# Substitutions in a nanobody directed at a Marinitoga DUF1667 protein

The site on the DUF1667 domain-containing protein from Marinitoga posed a problem of mixed chemistry. Arginines and acidic residues lay among small hydrophobic patches on helices and loops, so a binder had to accommodate both signs of charge over one surface.

Target sequence: MSSSQNLVKELTCVRCPLGCKVRIEYTEELEVIDVAGNKCPRGREYAIQEISDPHRILVTSVKVKNGKYPLASIKTTEAIPLRLFDEAMRIIEKLEIEAPVKMGDIIIENFLDTGANLIVTRSIERL

Starting nanobody (VHH): QVKLQESGGGLVQPGESLTLSCAVSVRRLYFYSMGWYRQAPGKQREMVASITTDGIPDYLDSVKGRFTVSRDNTKNTVKLQMNSLKPEDTAIYYCNAMRPRYGGFEDYWGQGTQVTVSS

This is the structural model for those sequences.
């Protein structure tokens, strides 16, 4: 009954074309208990990183004032910790950028102190 | 391009210690999980130690308790403290940096540093 302290996740390793299905058992404190299914140490490394501190490119939209379209596609220039996504979205929801914007324009440098920039991925002309 | 430079290798006697260091030419090491691999002649490269972006280490069973991996994100360095060295630890040691990406990852290697434990 008290299995809530041991968690299990199944992942597909993306480090090579084999696509090993890796099972990792760990505690709520992120202590690794067991890793199985990996055919090389890179699969184990991948699994541990994914349960510990997953990083992702944030891709979303931001409001555009006086633009031909009301939203611009944006992304981070680097993967950032997934644990920061809620804070990132709260900041982005309050942003409004002024048209025109050009693909590659930096909206925020060093976003959330990660070293990644938040950039525009679609140009939008002014009305 | 990310560049990794290992240092601290050498020739030692059994039971002695070495500290390997890896300097990483990036703006922020924060994005990278780091690892130490080794390869002896005629053998496959094997992972010796790894450390996640947030500092969770993992070790090859045969080195647990003897080796310690650490990272300094302000100096962009990773270290491997190797204690109680054995002849079986003789190998070229490589620093590895990995950054996960959507649908894949980026992977970078150093040139390696030789560790020789005499018998």
């Amino acid at each position: 009954m008290s299995s809530s302290q041991n968690l299990v996740k199944e992942l597909t390793c993306v480090r090579c074309p084999l696509g090993c299905k890796v099972r990792i058992e760990y505690t709520e404190e992120l202590e690794v208990i067991d890793v199985a299914g990996n055919k090389c140490p890179r699969g184990r490394e991948y699994a541990i990183q994914e349960i510990s501190d997953p990083h992702r490119i944030l891709v979303t939209s931001v409001k555009v004032k006086n633009g031909k379209y009301p939203l611009a596609s944006i992304k981070t220039t680097e993967a950032i910790p997934l644990r920061l996504f809620d804070e990132a979205m709260r900041i982005i929801e309050k942003l409004e950028i002024e048209a025109p914007v050009k693909m590659g324009d930096i909206i925020i440098e060093n976003f959330l102190d990660t070293g990644a920039n938040l950039i525009v991925t679609r140009s939008i002309e002014r009305l | 391009q990310v560049k990794l430079q290992e240092s601290g290798g050498g020739l030692v006697q059994p039971g002695e210690s070495l500290t390997l260091s890896c300097a990483v030419s990036v703006r922020r090491l924060y994005f990278y999980s780091m690892g130490w691999y080794r390869q002896a002649p005629g053998k496959q490269r094997e992972m010796v130690a790894s450390i996640t972006t947030d500092g969770i280490p993992d070790y090859l069973d045969s080195v647990k308790g003897r080796f310690t991996v650490s990272r300094d994100n302000t100096k962009n360095t990773v270290k491997l403290q190797m204690n109680s060295l054995k002849p079986e630890d003789t190998a070229i040691y490589y620093c590895n940096a990995m950054r996960p990406r959507y649908g894949g990852f980026e992977d970078y290697w150093g040139q390696g540093t030789q560790v020789t434990v005499s018998s």

All structures and outcomes described here were predicted by a model, and none was measured. Numbering is sequential along each chain and follows no antibody scheme. Residues belong to the binder unless marked as the target's.

In the starting design, CDR1 lay near target P81, R83 and T114, CDR2 ran along the target helix from R44 to S52, and CDR3 reached target V14, R15, R42 and E78. Each mutant was made from, and compared with, the best design so far, called the working design.

## 1. R28→Q and T53→H

With R28→Q in CDR1 and T53→H in CDR2, the nanobody was much less likely to bind, by the model. R28 had rested against target G115, while T53 had hydrogen-bonded to target Q49 and D53 and touched target H55. The mutant could not be placed reliably. A histidine ring may have fitted poorly where the small threonine sat, although its effect was not separated from that of Q28.

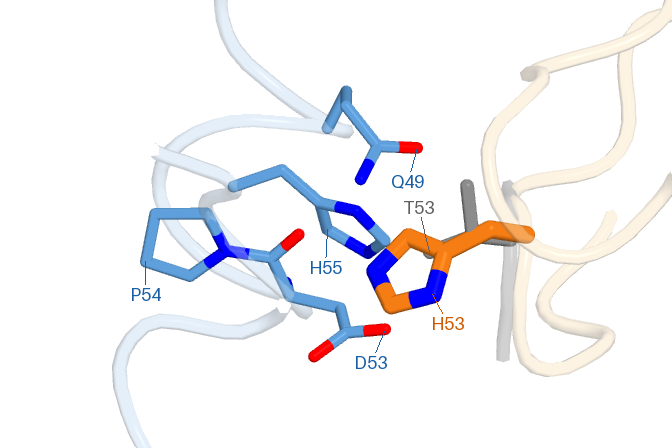
T53→H overlaid on the earlier pose, with the old side chain in gray, the new one in orange and target Q49, D53, P54 and H55 in blue. Dashes in these pictures mark polar contacts in a single prediction; the text goes by what most predictions agree on, which may be fewer bonds.

## 2. Y30→S and T52→A

The model judged Y30→S in CDR1 with T52→A in CDR2 less likely to bind. Y30 had contacted target P81 and hydrogen-bonded to target R83, and T52 had lain against target I48, Q49 and S52. Both substitutions shortened side chains and plausibly removed packing, but the mutant's position was too uncertain to confirm this.

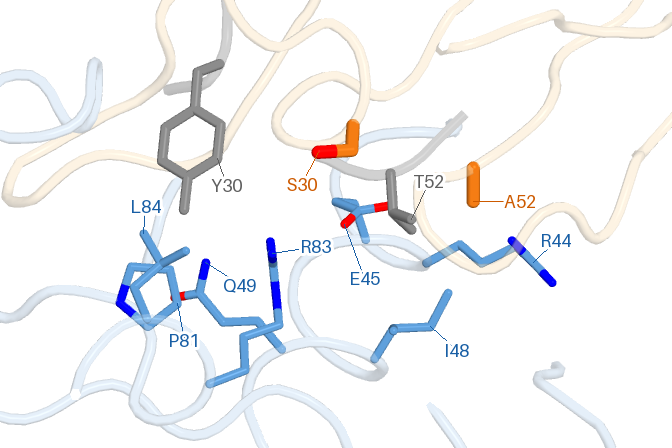
T52→A and Y30→S, with target residues including I48, Q49, P81 and R83.

## 3. M98→L and F105→D

Two CDR3 substitutions, M98→L and F105→D, made predicted binding much less likely. Both original residues had packed against target R15, and F105 had also covered target V14. No dependable pose emerged. Aspartate can pair with arginine, but it lacks a ring's broad nonpolar face, which may have contributed to the decline.

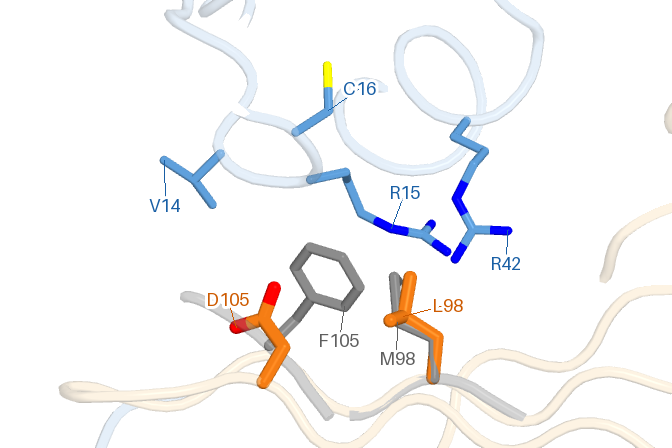
F105→D and M98→L overlaid on the earlier pose, near target V14, R15, C16 and R42.

## 4. D54→N and M98→D

The mutant carrying D54→N in CDR2 and M98→D in CDR3 was more likely to bind, by the model, and became the working design. D54 had hydrogen-bonded to target S52 while sitting near the like charge of target D53. Neutral N54 kept that bond and also bonded to the backbone of target S52. D98 replaced methionine's packing on target R15 with a salt bridge. Either relieved repulsion or the new charge pair could have explained the gain.

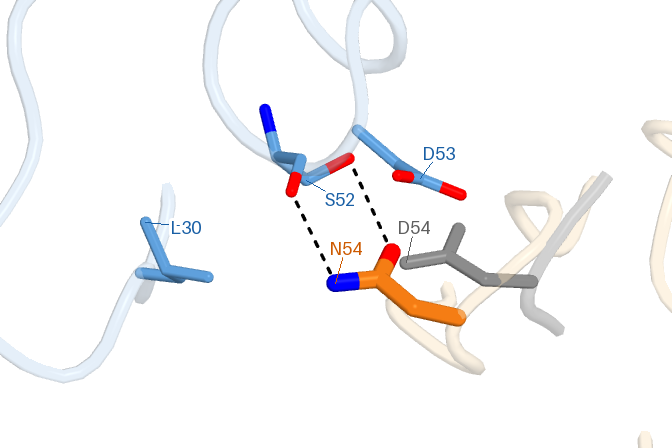
D54→N beside target L30, S52 and D53.

## 5. T52→S and N54→K

Combining T52→S and N54→K in CDR2 left the nanobody much less likely to bind in the prediction. T52 had packed against target I48 and Q49, and N54 had hydrogen-bonded to target S52. The new contacts could not be assigned with confidence. Loss of threonine's methyl group and lysine's inability to mimic a short amide were both possible causes.

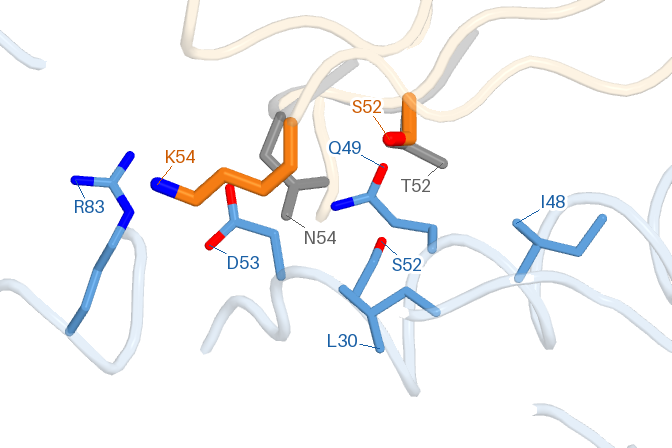
N54→K and T52→S overlaid on the earlier pose, with target residues including I48, Q49, S52 and D53.

## 6. Y30→D

On its own, Y30→D in CDR1 made binding more likely, by the model, and was carried forward. Tyrosine had only grazed target R83 in the working design, and aspartate did the same. Elsewhere, D98 gained a salt bridge with target R42. A negative charge near target R83 was chemically reasonable, but the local contacts did not establish the cause.

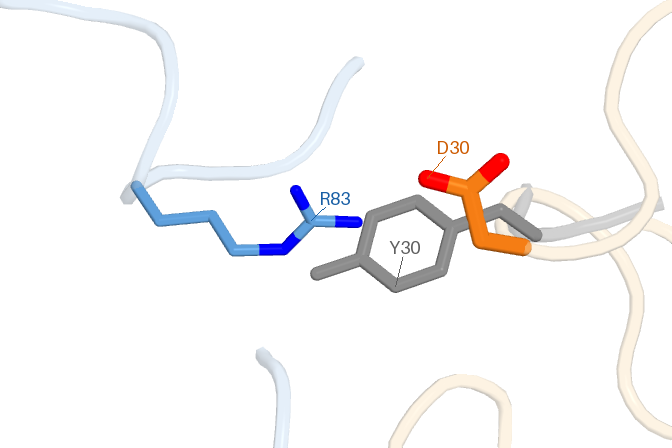
Y30→D near target R83.

## 7. R99→S

The CDR3 substitution R99→S lowered the predicted likelihood of binding. R99 had hydrogen-bonded to the backbone of target T114, whereas S99 held no consistent contact, and D58 also lost its packing against target R44. Serine was probably too short to reach the target loop.

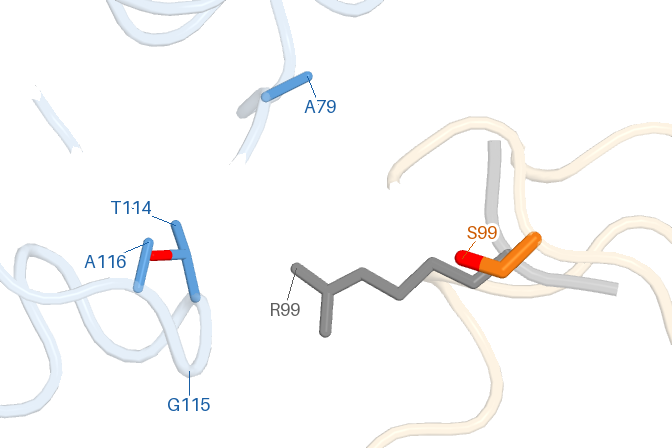
R99→S with target A79, T114, G115 and A116.

## 8. F105→E

After F105→E in CDR3, the nanobody was less likely to bind, according to the model. The phenyl ring had lain against target R15 and R42, but glutamate formed no lasting contact with either, despite its complementary charge. This suggested that position 105 served the interface by offering a flat packing surface to the arginines.

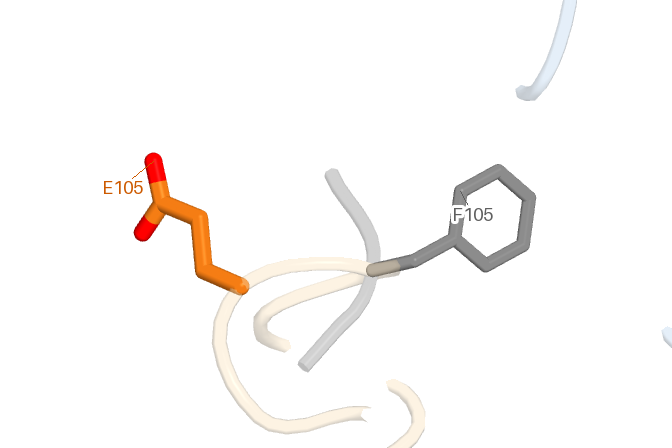
F105→E with the earlier binder overlaid on the new pose and no target residue close enough to be drawn.

## 9. R99→N and G103→L

The model rated the CDR3 pair R99→N and G103→L much less likely to bind. N99 hydrogen-bonded to target E78 in place of the backbone of target T114, and L103, like glycine before it, only brushed target V14. The binder shifted, with T52 leaving target I48 and Q49 for target E45. The new contacts apparently did not make up for those lost.

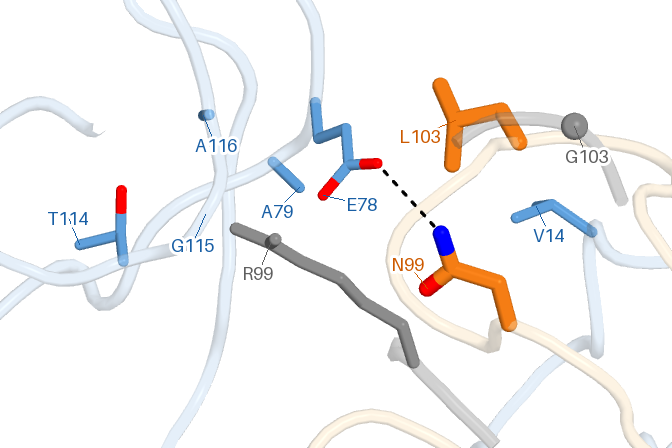
R99→N and G103→L, with target residues including V14, E78 and T114.

## 10. F31→R and D107→F

Predicted binding became much less likely with F31→R in CDR1 and D107→F in CDR3. F31 had packed against target P81, D113 and T114. R31 bonded to the backbone of target L112 but brought positive charge close to target R83. F107 touched target R42 without the former salt bridge, and D98 lost its bridge to the same arginine. Charge matching thus appeared to suffer at both sites.

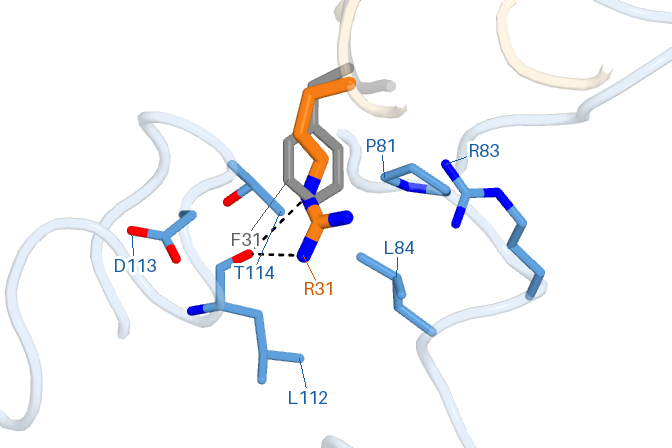
F31→R among target P81, R83, L84, L112, D113 and T114.

## 11. F31→L and S50→H

Together, F31→L in CDR1 and S50→H in CDR2 gave a mutant that was more likely to bind, by the model, and both entered the working design. L31 preserved hydrophobic packing on target P81 and T114, while H50 packed against target E45, which serine had scarcely reached. R28 and G103 gained hydrogen bonds to the backbones of target L112 and V14, respectively, although R28 neared the like charge of target R83 and R101 lost its salt bridge to target E78. A closer overall fit may have been responsible, but neither substitution was tested alone.

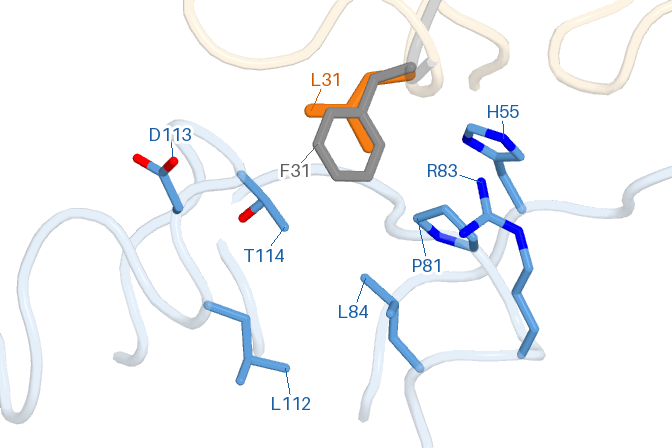
F31→L, with target residues including P81, R83, L112 and T114.

## 12. D98→G and Y102→L

With D98→G and Y102→L in CDR3, the modelled likelihood of binding fell. Glycine gave up the salt bridges from D98 to target R15 and R42. Y102 had packed against target V14, whereas L102 lay against target E78. Losing the charge pairs was a plausible cause, as was exchanging a nonpolar partner for an acidic one.

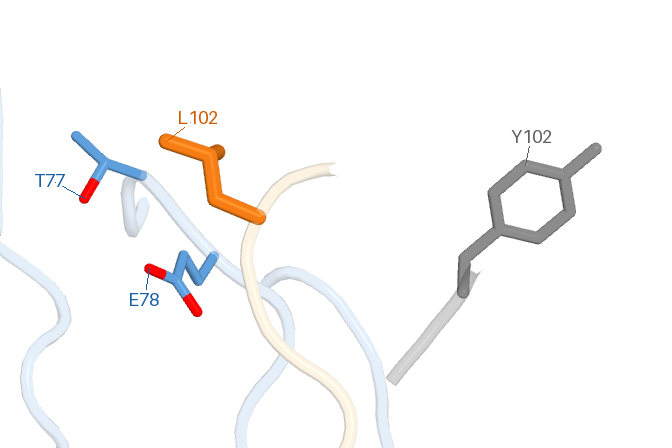
Y102→L near target T77 and E78, with the earlier binder overlaid on the new pose.

## 13. D30→G and N54→W

The mutant with D30→G in CDR1 and N54→W in CDR2 was computed to be much less likely to bind. In the working design, D30 by now held target R83 through a salt bridge and a backbone hydrogen bond, and G30 kept neither. W54 packed against target I48, S52 and D53 but lacked asparagine's hydrogen bonds. The binder also moved, perhaps because polar anchors were lost as bulk was added.

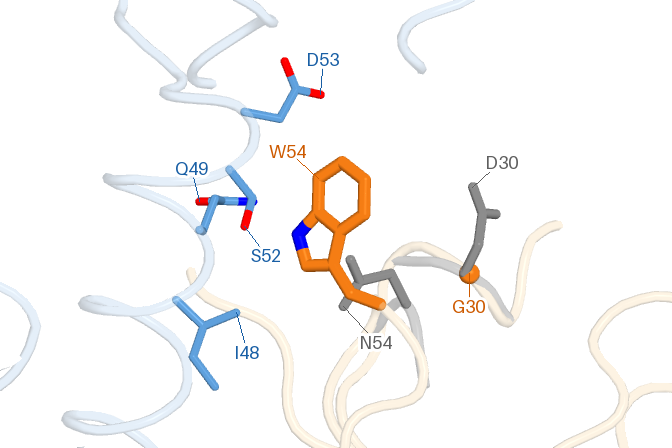
N54→W and D30→G with target I48, Q49, S52 and D53, the earlier binder overlaid on the new pose.

## 14. N54→D and P100→F

Reversing an earlier CDR2 substitution with N54→D, alongside P100→F in CDR3, made binding much less likely, by the model. D54 touched target S52 without hydrogen-bonding to it. P100 had rested on target Q49 and H55, while F100 contacted target V14, R15 and Y46, and Y102 lost its contact with target V14. Replacing the rigid proline may have rearranged CDR3, in addition to any cost at position 54.

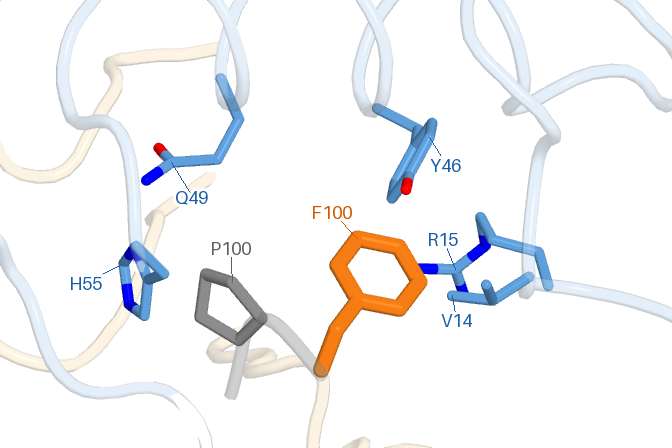
P100→F with target V14, R15, Y46, Q49 and H55.

## 15. D58→L

The single CDR2 substitution D58→L left the nanobody much less likely to bind in the model. Leucine retained aspartate's packing against target R44 and I48 but could not form its salt bridge with target R44. CDR3 contacts with target V14 and A79 also disappeared. Because local packing survived, the negative charge appeared to be the important feature.

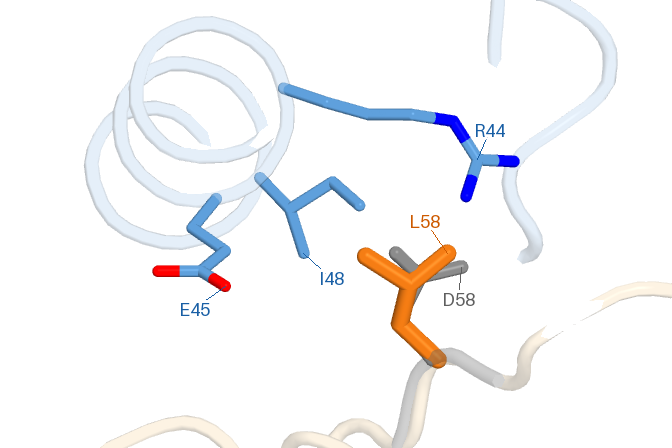
D58→L beside target R44, E45 and I48.

## 16. T52→R and T53→S

The adjacent CDR2 substitutions T52→R and T53→S sharply reduced the predicted likelihood of binding. Between them, the threonines had packed against target I48 and Q49 and hydrogen-bonded to target Q49, S52 and D53. The model found no reliable placement for the mutant. Arginine may have been too long for this close approach to the helix, and serine lacked threonine's methyl group.

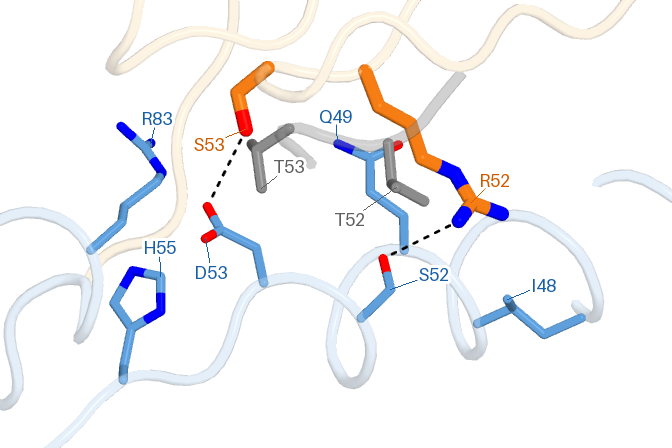
T52→R and T53→S, with target residues including I48, Q49, S52 and D53.

## 17. D30→H and Y102→I

By the model, D30→H in CDR1 with Y102→I in CDR3 was less likely to bind. H30 lost aspartate's hold on target R83 and only skimmed target D113. I102 contacted target I57 in place of target V14, and R28 lost its bond to the backbone of target L112. The result was consistent with a preference for an acid at position 30, though it did not isolate one.

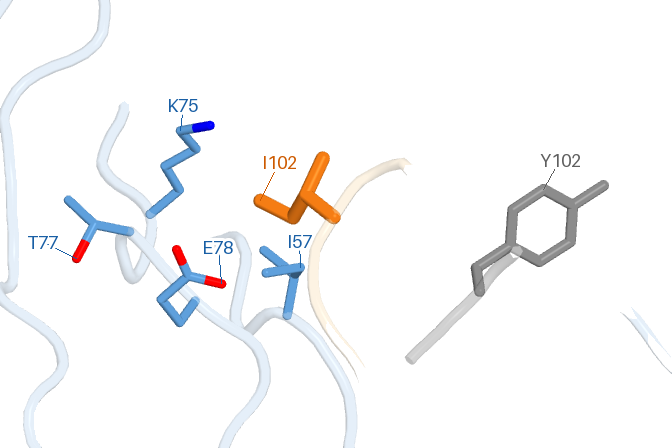
Y102→I near target I57, K75, T77 and E78, with the earlier binder overlaid on the new pose.

## 18. R99→L and P100→F

Introducing R99→L and P100→F into CDR3 made predicted binding much less likely. R99 had hydrogen-bonded to the backbone of target A79 and T114, whereas L99 made only glancing contact with target D113, T114 and G115. F100 kept proline's partners, target Q49 and H55, and added target Y46. The extra nonpolar contact apparently did not replace the lost hydrogen bonds, and proline's rigidity may also have mattered.

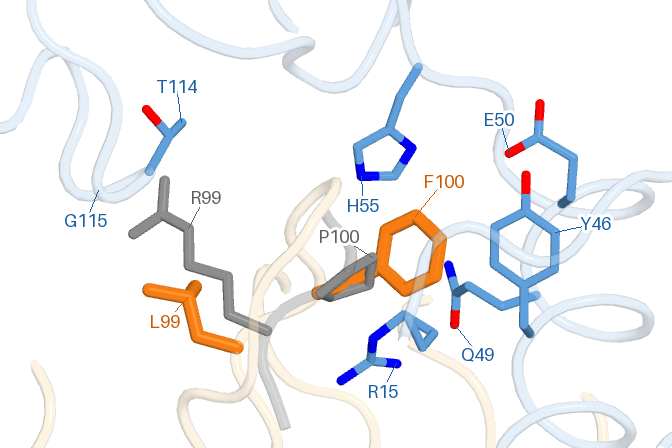
P100→F and R99→L, with target residues including Y46, Q49, H55 and T114.

## The final design and what the predictions favored

The best design was mutant 11, which carried Y30→D, F31→L, S50→H, D54→N and M98→D. By the model, it was much more likely to bind than the starting nanobody, and its interface was predicted with moderate confidence.

Final sequence: QVKLQESGGGLVQPGESLTLSCAVSVRRLDLYSMGWYRQAPGKQREMVAHITTNGIPDYLDSVKGRFTVSRDNTKNTVKLQMNSLKPEDTAIYYCNADRPRYGGFEDYWGQGTQVTVSS

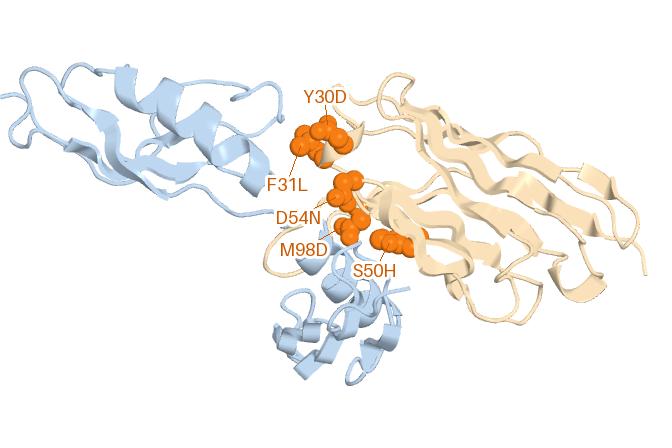
The whole final complex, with the target in pale blue, the binder in pale orange and side chains that differ from the start as orange spheres.

The predictions favored aspartates facing the target's arginines: D30 at target R83, D58 at target R44, D98 at target R15 and R42, and D107 at target R42. Single substitutions supported D30 and D58, while the evidence for the others came from pairs. An acid did not suit every position near arginine, since position 105 did better with phenylalanine packed against target R15 and R42. Position 99 favored arginine, a long hydrogen-bond donor able to reach the target backbone.

Along the target helix, the favored arrangement used compact polar residues at 52, 53 and 54, with neutral asparagine beside target D53 and H50 against target E45. Further packing came from L31 on target P81 and T114, P100 on target Q49 and H55, and Y102 on target V14. These positions were changed only in pairs, so their individual roles remained inferences.

The predictions disfavored removing the charge at 58, shortening R99 or making 105 acidic. With less certainty about the individual causes, they also disfavored bulky residues at 52 to 54, trimming T52, phenylalanine at 100 and positive charge at 31.